Edits to a minibinder against an N-acetyltransferase domain-containing protein

The target is an N-acetyltransferase domain-containing protein from leotiomyceta, or possibly one domain of it.

Target sequence: MIDTTSTRPINVRDAVDEDINYIASLGSHVFSTTFGYSVPPHELQAYLDEAYSIPATSQDVKDPNKDMIVATTPDNTVIGFALLTRGTSEPCIVHLENTVEFQRIYVHPDYHGLGVGKILASRIEAMAKEQGFKHIWLGVWEENLKAQKVYEKLGYVKVGEHDFTIGEVVQTDNIMVKQL

Starting binder sequence: MSESESEILRRMRELFRQMLRLRREAREIEARAKDDDDLTEAERRFLRDVKEFAERMERRAQDPDLDD

Modelled complex:
């Protein structure tokens, strides 16, 4: 994207049914940017067709325990989305009252560096506060130090870990919480 | 890209390949079983764990552009 003298204000709003195709496509594209060269294209596509399917995306948009929001350009092009999810928890935060999960945040790679992620995160946190939640939490891979520092700058604090093991594969997420 | 960022990306991609291998095994189990009663407890746990592995890969893919 070429920066020009005209600004393109970014709008944030609740997702509507007409956004579902674009949200699914954006999720698929973001995932492909990181992983598309690591496996044969046909295997990647088979995975994307299921994980970022229209039905899977529709389920998230329509779930009464979730709020999906989108970031758009002035011409209503979807360039990012974020998901707030109620009713989930981790053992290390069960003692906290009124918790809600910041579950997803995706920004189209061509629109990085424009503050889209920050606007989406700010709106998710405002929505959580308006809904009466006292704490917002997220999981971030323990090896992703860059993302951890970013969330620390936004006021999140590591409060625990969640280990996942399947066969020989072990992964650990840091659980981070921000008080609203 | 720094060496540590390149190493992290390499590890992410290796995890994705491992997840896809396990997912193929999950699909074979699902294709054999006609309903939940045809699954052993170990198979049920494996299918749940593969779903959780896929969830973690989606979290790894997030690049939220929060640097400002």
């Amino acid at each position: 994207m070429i920066d020009t003298t005209s600004t393109r204000p970014i709008n944030v709003r609740d997702a509507v049914d007409e956004d579902i195709n674009y949200i699914a496509s954006l999720g698929s594209h973001v995932f492909s940017t990181t992983f598309g060269y690591s496996v044969p294209p046909h295997e990647l596509q088979a995975y994307l067709d299921e994980a970022y399917s229209i039905p899977a995306t529709s389920q998230d948009v329509k779930d009464p325990n979730k709020d999906m929001i989108v970031a758009t350009t002035p011409d209503n092009t979807v360039i990012g989305f974020a998901l707030l999810t109620r009713g989930t928890s981790e053992p290390c935060i069960v003692h906290l009252e009124n918790t809600v999960e910041f579950q997803r945040i995706y920004v189209h790679p061509d629109y990085h560096g424009l503050g889209v992620g920050k606007i989406l995160a700010s709106r998710i946190e405002a929505m959580a506060k308006e809904q009466g939640f006292k704490h917002i939490w997220l999981g971030v891979w323990e090896e992703n130090l860059k993302a951890q520092k970013v969330y620390e700058k936004l006021g999140y604090v590591k409060v625990g870990e969640h280990d996942f093991t399947i066969g020989e594969v072990v992964q650990t997420d840091n659980i981070m919480v921000k008080q609203l | 890209m720094s060496e540590s960022e390149s190493e992290i990306l390499r590890r992410m991609r290796e995890l994705f390949r491992q997840m896809l291998r396990l997912r193929r095994e999950a699909r074979e189990i699902e294709a054999r079983a006609k309903d939940d009663d045809d699954l052993t407890e170990a198979e049920r746990r494996f299918l749940r764990d593969v779903k959780e592995f896929a969830e973690r890969m989606e979290r790894r893919a997030q690049d939220p552009d929060l640097d400002d």

All structures and outcomes here are computed, and none has been confirmed by experiment.

1. If the binder carried R27T+F46I, would its predicted binding get stronger? Prediction: No, it would weaken instead. Threonine is short and uncharged, and it loses the salt bridge from binder R27, in the first helix, to target E50. In the second helix, binder F46 rests against target I166, a contact the smaller isoleucine does not hold. Either loss could explain the decline. The starting design remains the running best.

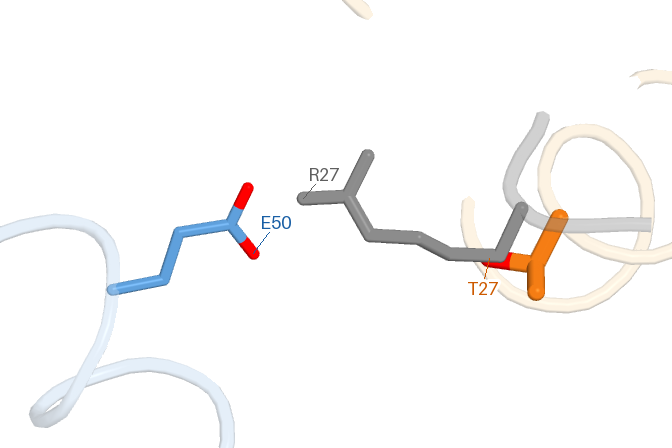
Binder edit R27T is shown beside target E50, with the old side chain in gray, the new one in orange and the target in blue. These views use one predicted model apiece and draw its polar contacts as dashes; the discussion ignores those that don't recur across predictions.

2. How would E55R+A61F change the modelled interaction with the target? Prediction: It would weaken it. Binder position 55 makes no lasting target contact with either charge. Binder A61, in the second helix, sits against target F31, and phenylalanine extends that contact to T34 and F35. However, nearby binder E58 loses its backbone hydrogen bond to target Y106, and binder Q62 leaves target R104. The ring may crowd its neighbours, though the charge reversal could also contribute. Neither edit is kept.

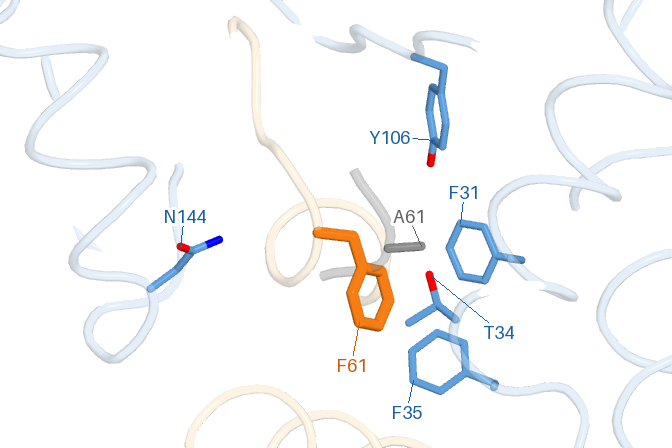
Binder edit A61F is shown with target F31, T34, F35, Y106 and N144.

3. If you tried F53W+A61V, what outcome for binding would you anticipate? Prediction: A decline. At binder position 53, tryptophan meets the same target residues as phenylalanine: F164, I166, V169 and Q171. Binder V61 reaches beyond target F31 to F35 and Y106, while binder Q62 loses its contact with Y106. Crowding at position 61 is again plausible, and valine suits a helix less well than alanine, but the bulkier tryptophan cannot be ruled out. The running best is unchanged.

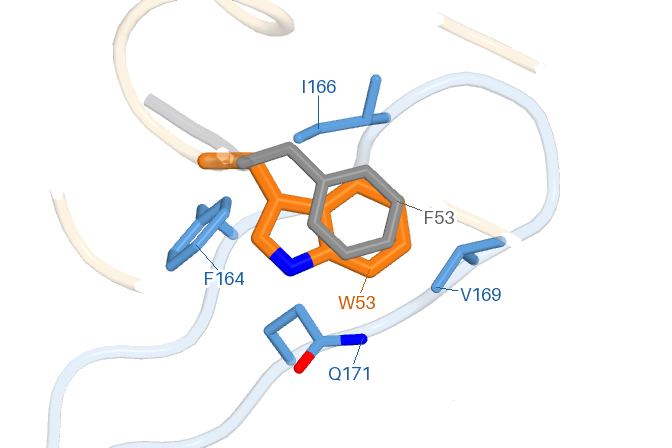
Binder edit F53W is shown with target F164, I166, V169 and Q171.

4. Does the R13K+F16E design retain less predicted affinity than the running best? Prediction: Yes, it retains less. Binder F16, in the first helix, lies in a hydrophobic patch formed by target F31, F35, V39, L44 and Y47. Glutamate keeps only F31 and F35, and its new hydrogen bond to target S38 probably does not repay placing a charge there. Binder K13 still touches S38, but lacks arginine's contact with target F35 and its hydrogen bond to the T34 backbone. Both edits are dropped.

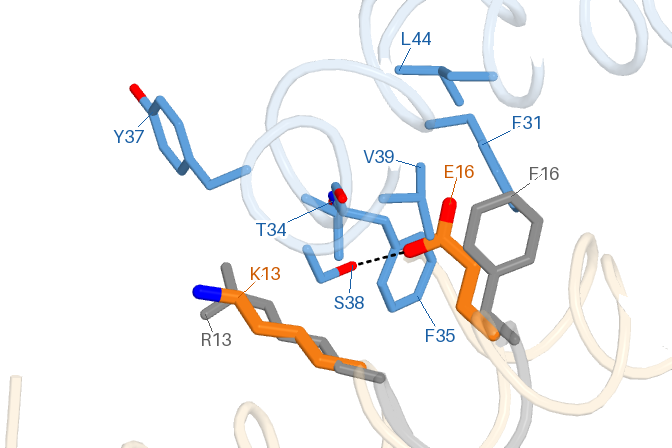
Binder edits F16E and R13K are shown with target F31, T34, F35, Y37, S38, V39 and L44.

5. If the binder carried R24A+A61G, would its predicted binding get stronger? Prediction: No, it would stay about the same. Alanine removes the salt bridge from binder R24 to target E43, and binder G61 only grazes the surface around target F31. Neither the bridge nor the methyl group of A61 appears essential, which suggests that position 61 accepts shrinking more readily than growth. The starting design stays in place.

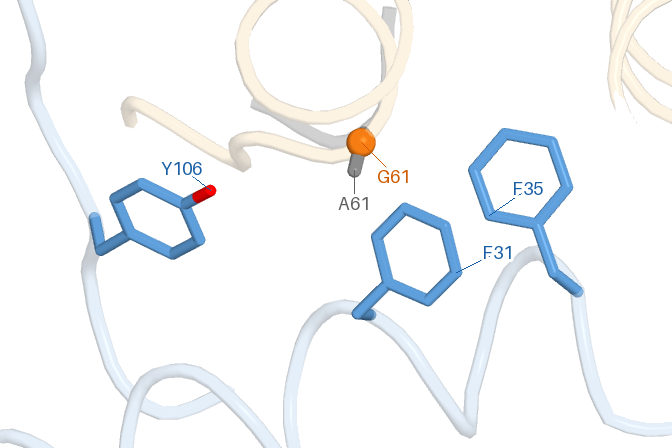
Binder edit A61G is shown with target F31, F35 and Y106.

6. How would R27K+F46V change the modelled interaction? Prediction: It would weaken it. Binder K27 preserves the salt bridge to target E50, but binder V46 loses hold of target I166, as does binder L22. Designs 1 and 6 both replace F46 with a smaller, branched side chain, and both decline, with or without the bridge. That points toward the aromatic ring, although neither design isolates it. The edits are discarded.

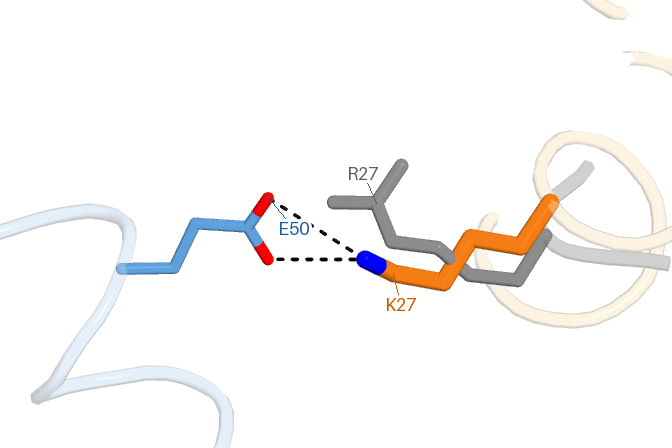
Binder edit R27K is shown beside target E50.

7. If you tried F53M+Q62A, what outcome for binding would you expect? Prediction: Essentially no change. Binder M53 keeps target F164, I166 and V169 while losing Q171, so a flexible hydrophobic chain seems able to stand in for the ring. Binder A62 gives up glutamine's contacts with target R104 and Y106 and its hydrogen bond to the I105 backbone. These may matter little, or be offset by gains such as a hydrogen bond from binder E58 to target Y47. Neither edit is carried forward.

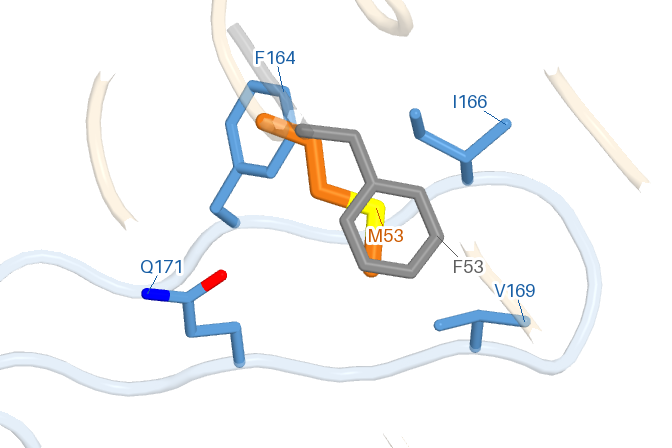
Binder edit F53M is shown with target F164, I166, V169 and Q171.

8. Does the R23Y+D68E design retain less predicted affinity than the running best? Prediction: No, it retains about the same. Binder R23 lies against target Y47 and forms a salt bridge with E50. Tyrosine keeps both partners, replacing the bridge with a hydrogen bond, so a positive charge seems optional here. At the binder's tip, D68 only brushes target K118, and glutamate finds no stable partner. The starting design is still the running best.

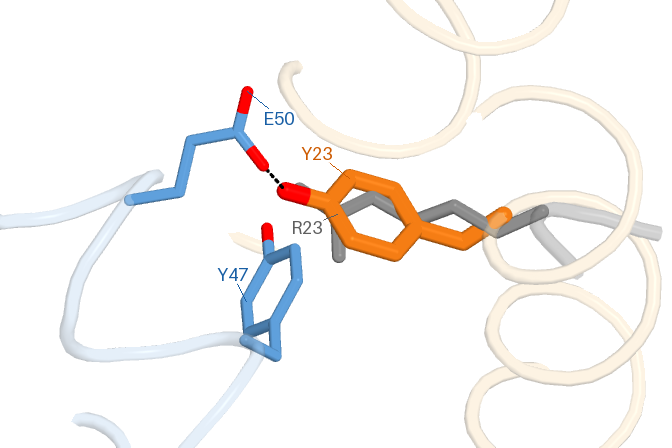
Binder edit R23Y is shown with target Y47 and E50.

9. If the binder carried M12I+P64F, would its predicted binding get stronger? Prediction: Yes, it would. Binder I12 touches target F35 and W141, just as methionine does. Near the end of the second helix, binder position 64 trades target I105 for T34 and W141, and contacts around it rearrange, with binder D65 leaving target V107. Replacing proline may ease the helix while supplying an aromatic partner for W141, but the contributions of the two edits cannot be separated. This design becomes the running best.

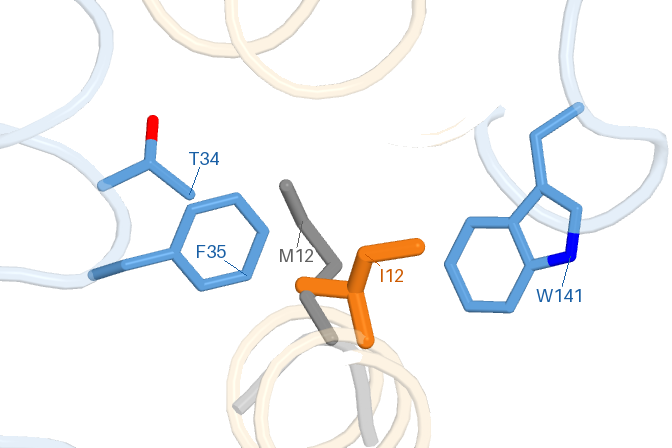
Binder edit M12I is shown with target T34, F35 and W141.

10. How would adding Q62G+D65S change the modelled interaction? Prediction: It would strengthen it. Binder G62 gives up glutamine's packing against target R104, I105 and Y106, along with its hydrogen bond to the I105 backbone. Binder S65 keeps target V30 and a backbone hydrogen bond to H112, loses T33, and now both touches V107 and hydrogen-bonds to its backbone. Smaller residues may let this end of the helix settle more comfortably, though either edit could be responsible. Both join M12I+P64F in the running best.

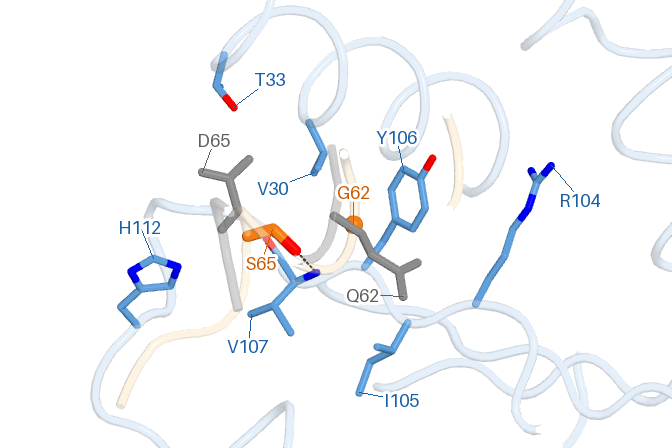
Binder edits D65S and Q62G are shown with target V30, T33, R104, I105, Y106, V107 and H112.

11. If you tried F16M+G62D, what outcome for binding would you anticipate? Prediction: A decline. Binder M16 is hydrophobic, yet like the glutamate of design 4 it keeps target F31 and F35 while losing V39, L44 and Y47. Binder D62 gains a salt bridge to target R104 and a hydrogen bond to the I105 backbone. Incomplete filling of the hydrophobic patch is a likely cost, though restoring a side chain at position 62 may also hurt despite its contacts. Design 10 remains the running best.

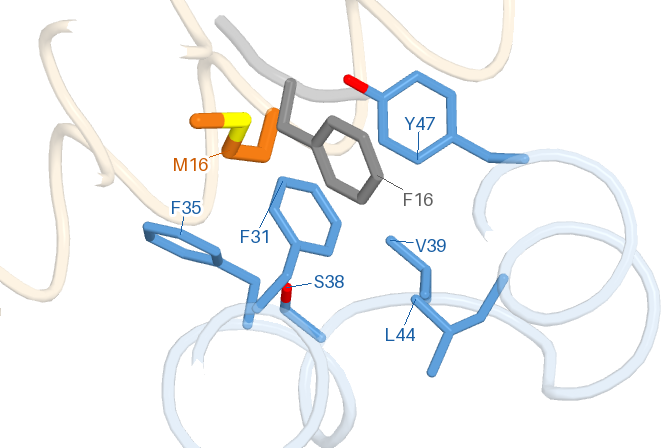
Binder edit F16M is shown with target F31, F35, S38, V39, L44 and Y47.

12. Does the I8V+R59M design retain less predicted affinity than the running best? Prediction: No, it retains about the same. Binder V8 preserves isoleucine's contact with target W141. In the running best, binder R59 hydrogen-bonds to target Y151 and to the backbone of F102 and Q103, whereas methionine merely skims Q103 and G139. The contacts do not explain why that loss makes so little difference. The edits are not kept.

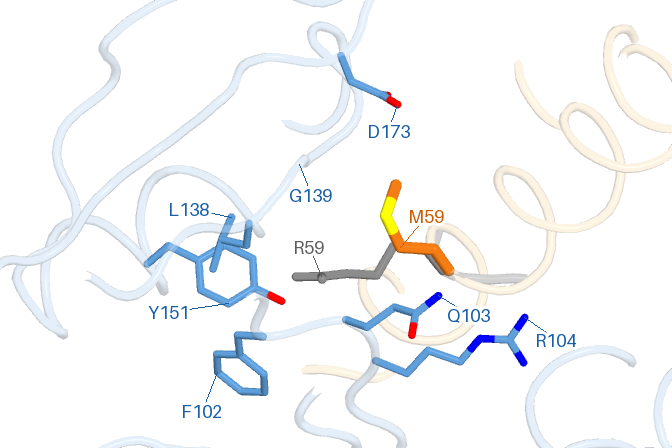
Binder edit R59M is shown with target F102, Q103, R104, L138, G139, Y151 and D173.

13. If the binder carried E52D+M57S, would its predicted binding get stronger? Prediction: No, it would weaken sharply. In the running best, binder E52 leans on target F164 and binder M57 on target F35. The edited binder cannot be placed reliably on the target, so its contacts are unknown. Serine removes a long hydrophobic side chain, and both new residues favor helices less than those they replace, so lost packing and a less stable second helix are both possible causes. The running best is unchanged.

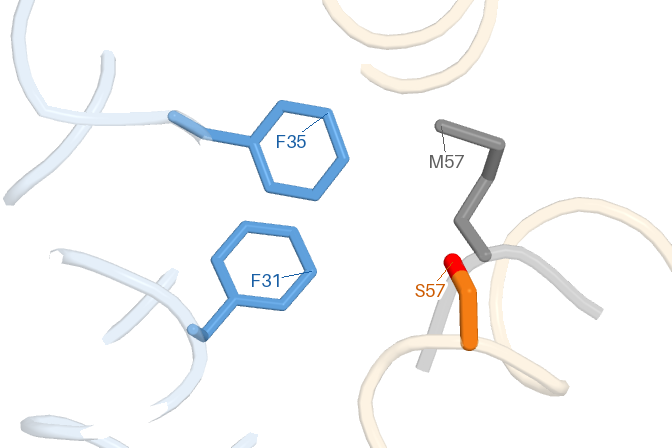
Binder edit M57S is laid onto the earlier design's pose, beside target F31 and F35.

14. How would R13F+E55P change the modelled interaction? Prediction: It would weaken it greatly. Binder F13 touches target S38 and V39 but, like lysine in design 4, loses F35 and the hydrogen bond to the T34 backbone. Binder position 55 hardly meets the target before or after. It lies within the second helix, however, where proline would interrupt backbone hydrogen bonding and could disturb neighbours; binder R56 does lose a hydrogen bond to target H162. Both edits may contribute, and both are dropped.

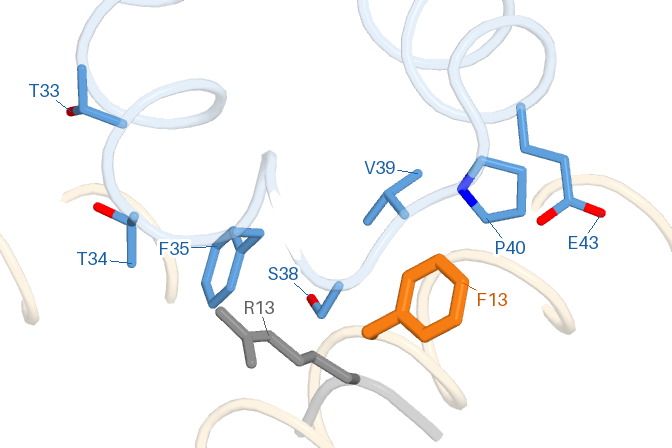
Binder edit R13F is shown with target T33, T34, F35, S38, V39, P40 and E43.

15. If you tried M19L+D67S, what outcome for binding would you expect? Prediction: Essentially no change. Binder L19 offers target Y47 a hydrophobic contact much like methionine's. In the binder's tail, D67 touches target H112 and hydrogen-bonds to the G113 backbone, while serine lies only loosely near K146 and V150. This suggests that the aspartate's contacts are dispensable. Neither edit is carried forward.

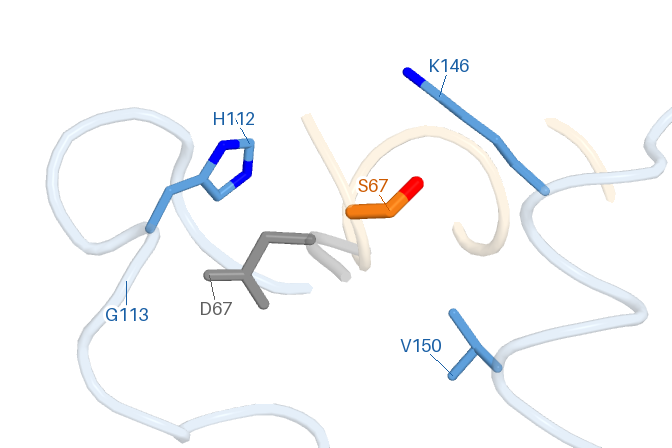
Binder edit D67S is shown with target H112, G113, K146 and V150.

The best design overall is design 10, which carries M12I+Q62G+P64F+D65S. Its predicted binding is far better than that of the start, and its interface is modelled with confidence.

Final binder sequence: MSESESEILRRIRELFRQMLRLRREAREIEARAKDDDDLTEAERRFLRDVKEFAERMERRAGDFSLDD

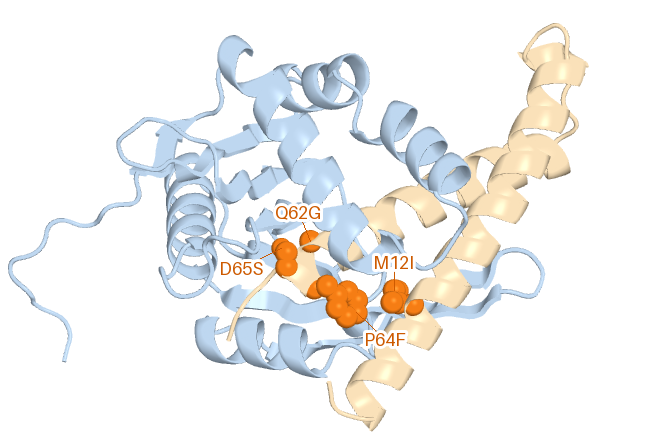
The whole final complex is shown with the target in pale blue, the binder in pale orange and the side chains that differ from the start as orange spheres.

The predictions favor a binder whose two helices cover the target's hydrophobic patches. On the first helix, that means an aromatic F16 spanning target F31, F35, V39, L44 and Y47, and R13 reaching the backbone of target T34. Hydrophobic side chains at binder positions 8 and 12 meet target W141, and one at 19 meets target Y47. On the second helix, the favored residues are F46 against target I166, phenylalanine or methionine at 53 against target F164, I166 and V169, and M57 against target F35. Both gains involve the end of this helix: an aromatic F64 beside target W141, introduced with I12, and the small pair G62 and S65, with the serine bonding to the backbone of target V107.

Because the edits come in pairs, each residue's role is an inference. The predictions tolerate the changes tried at binder positions 23, 24, 59, 67 and 68. They disfavor designs that shrink or add charge to F16, shrink F46, replace R13 or enlarge A61. The largest predicted losses come in designs that put proline, or aspartate and serine together, into the middle of the second helix.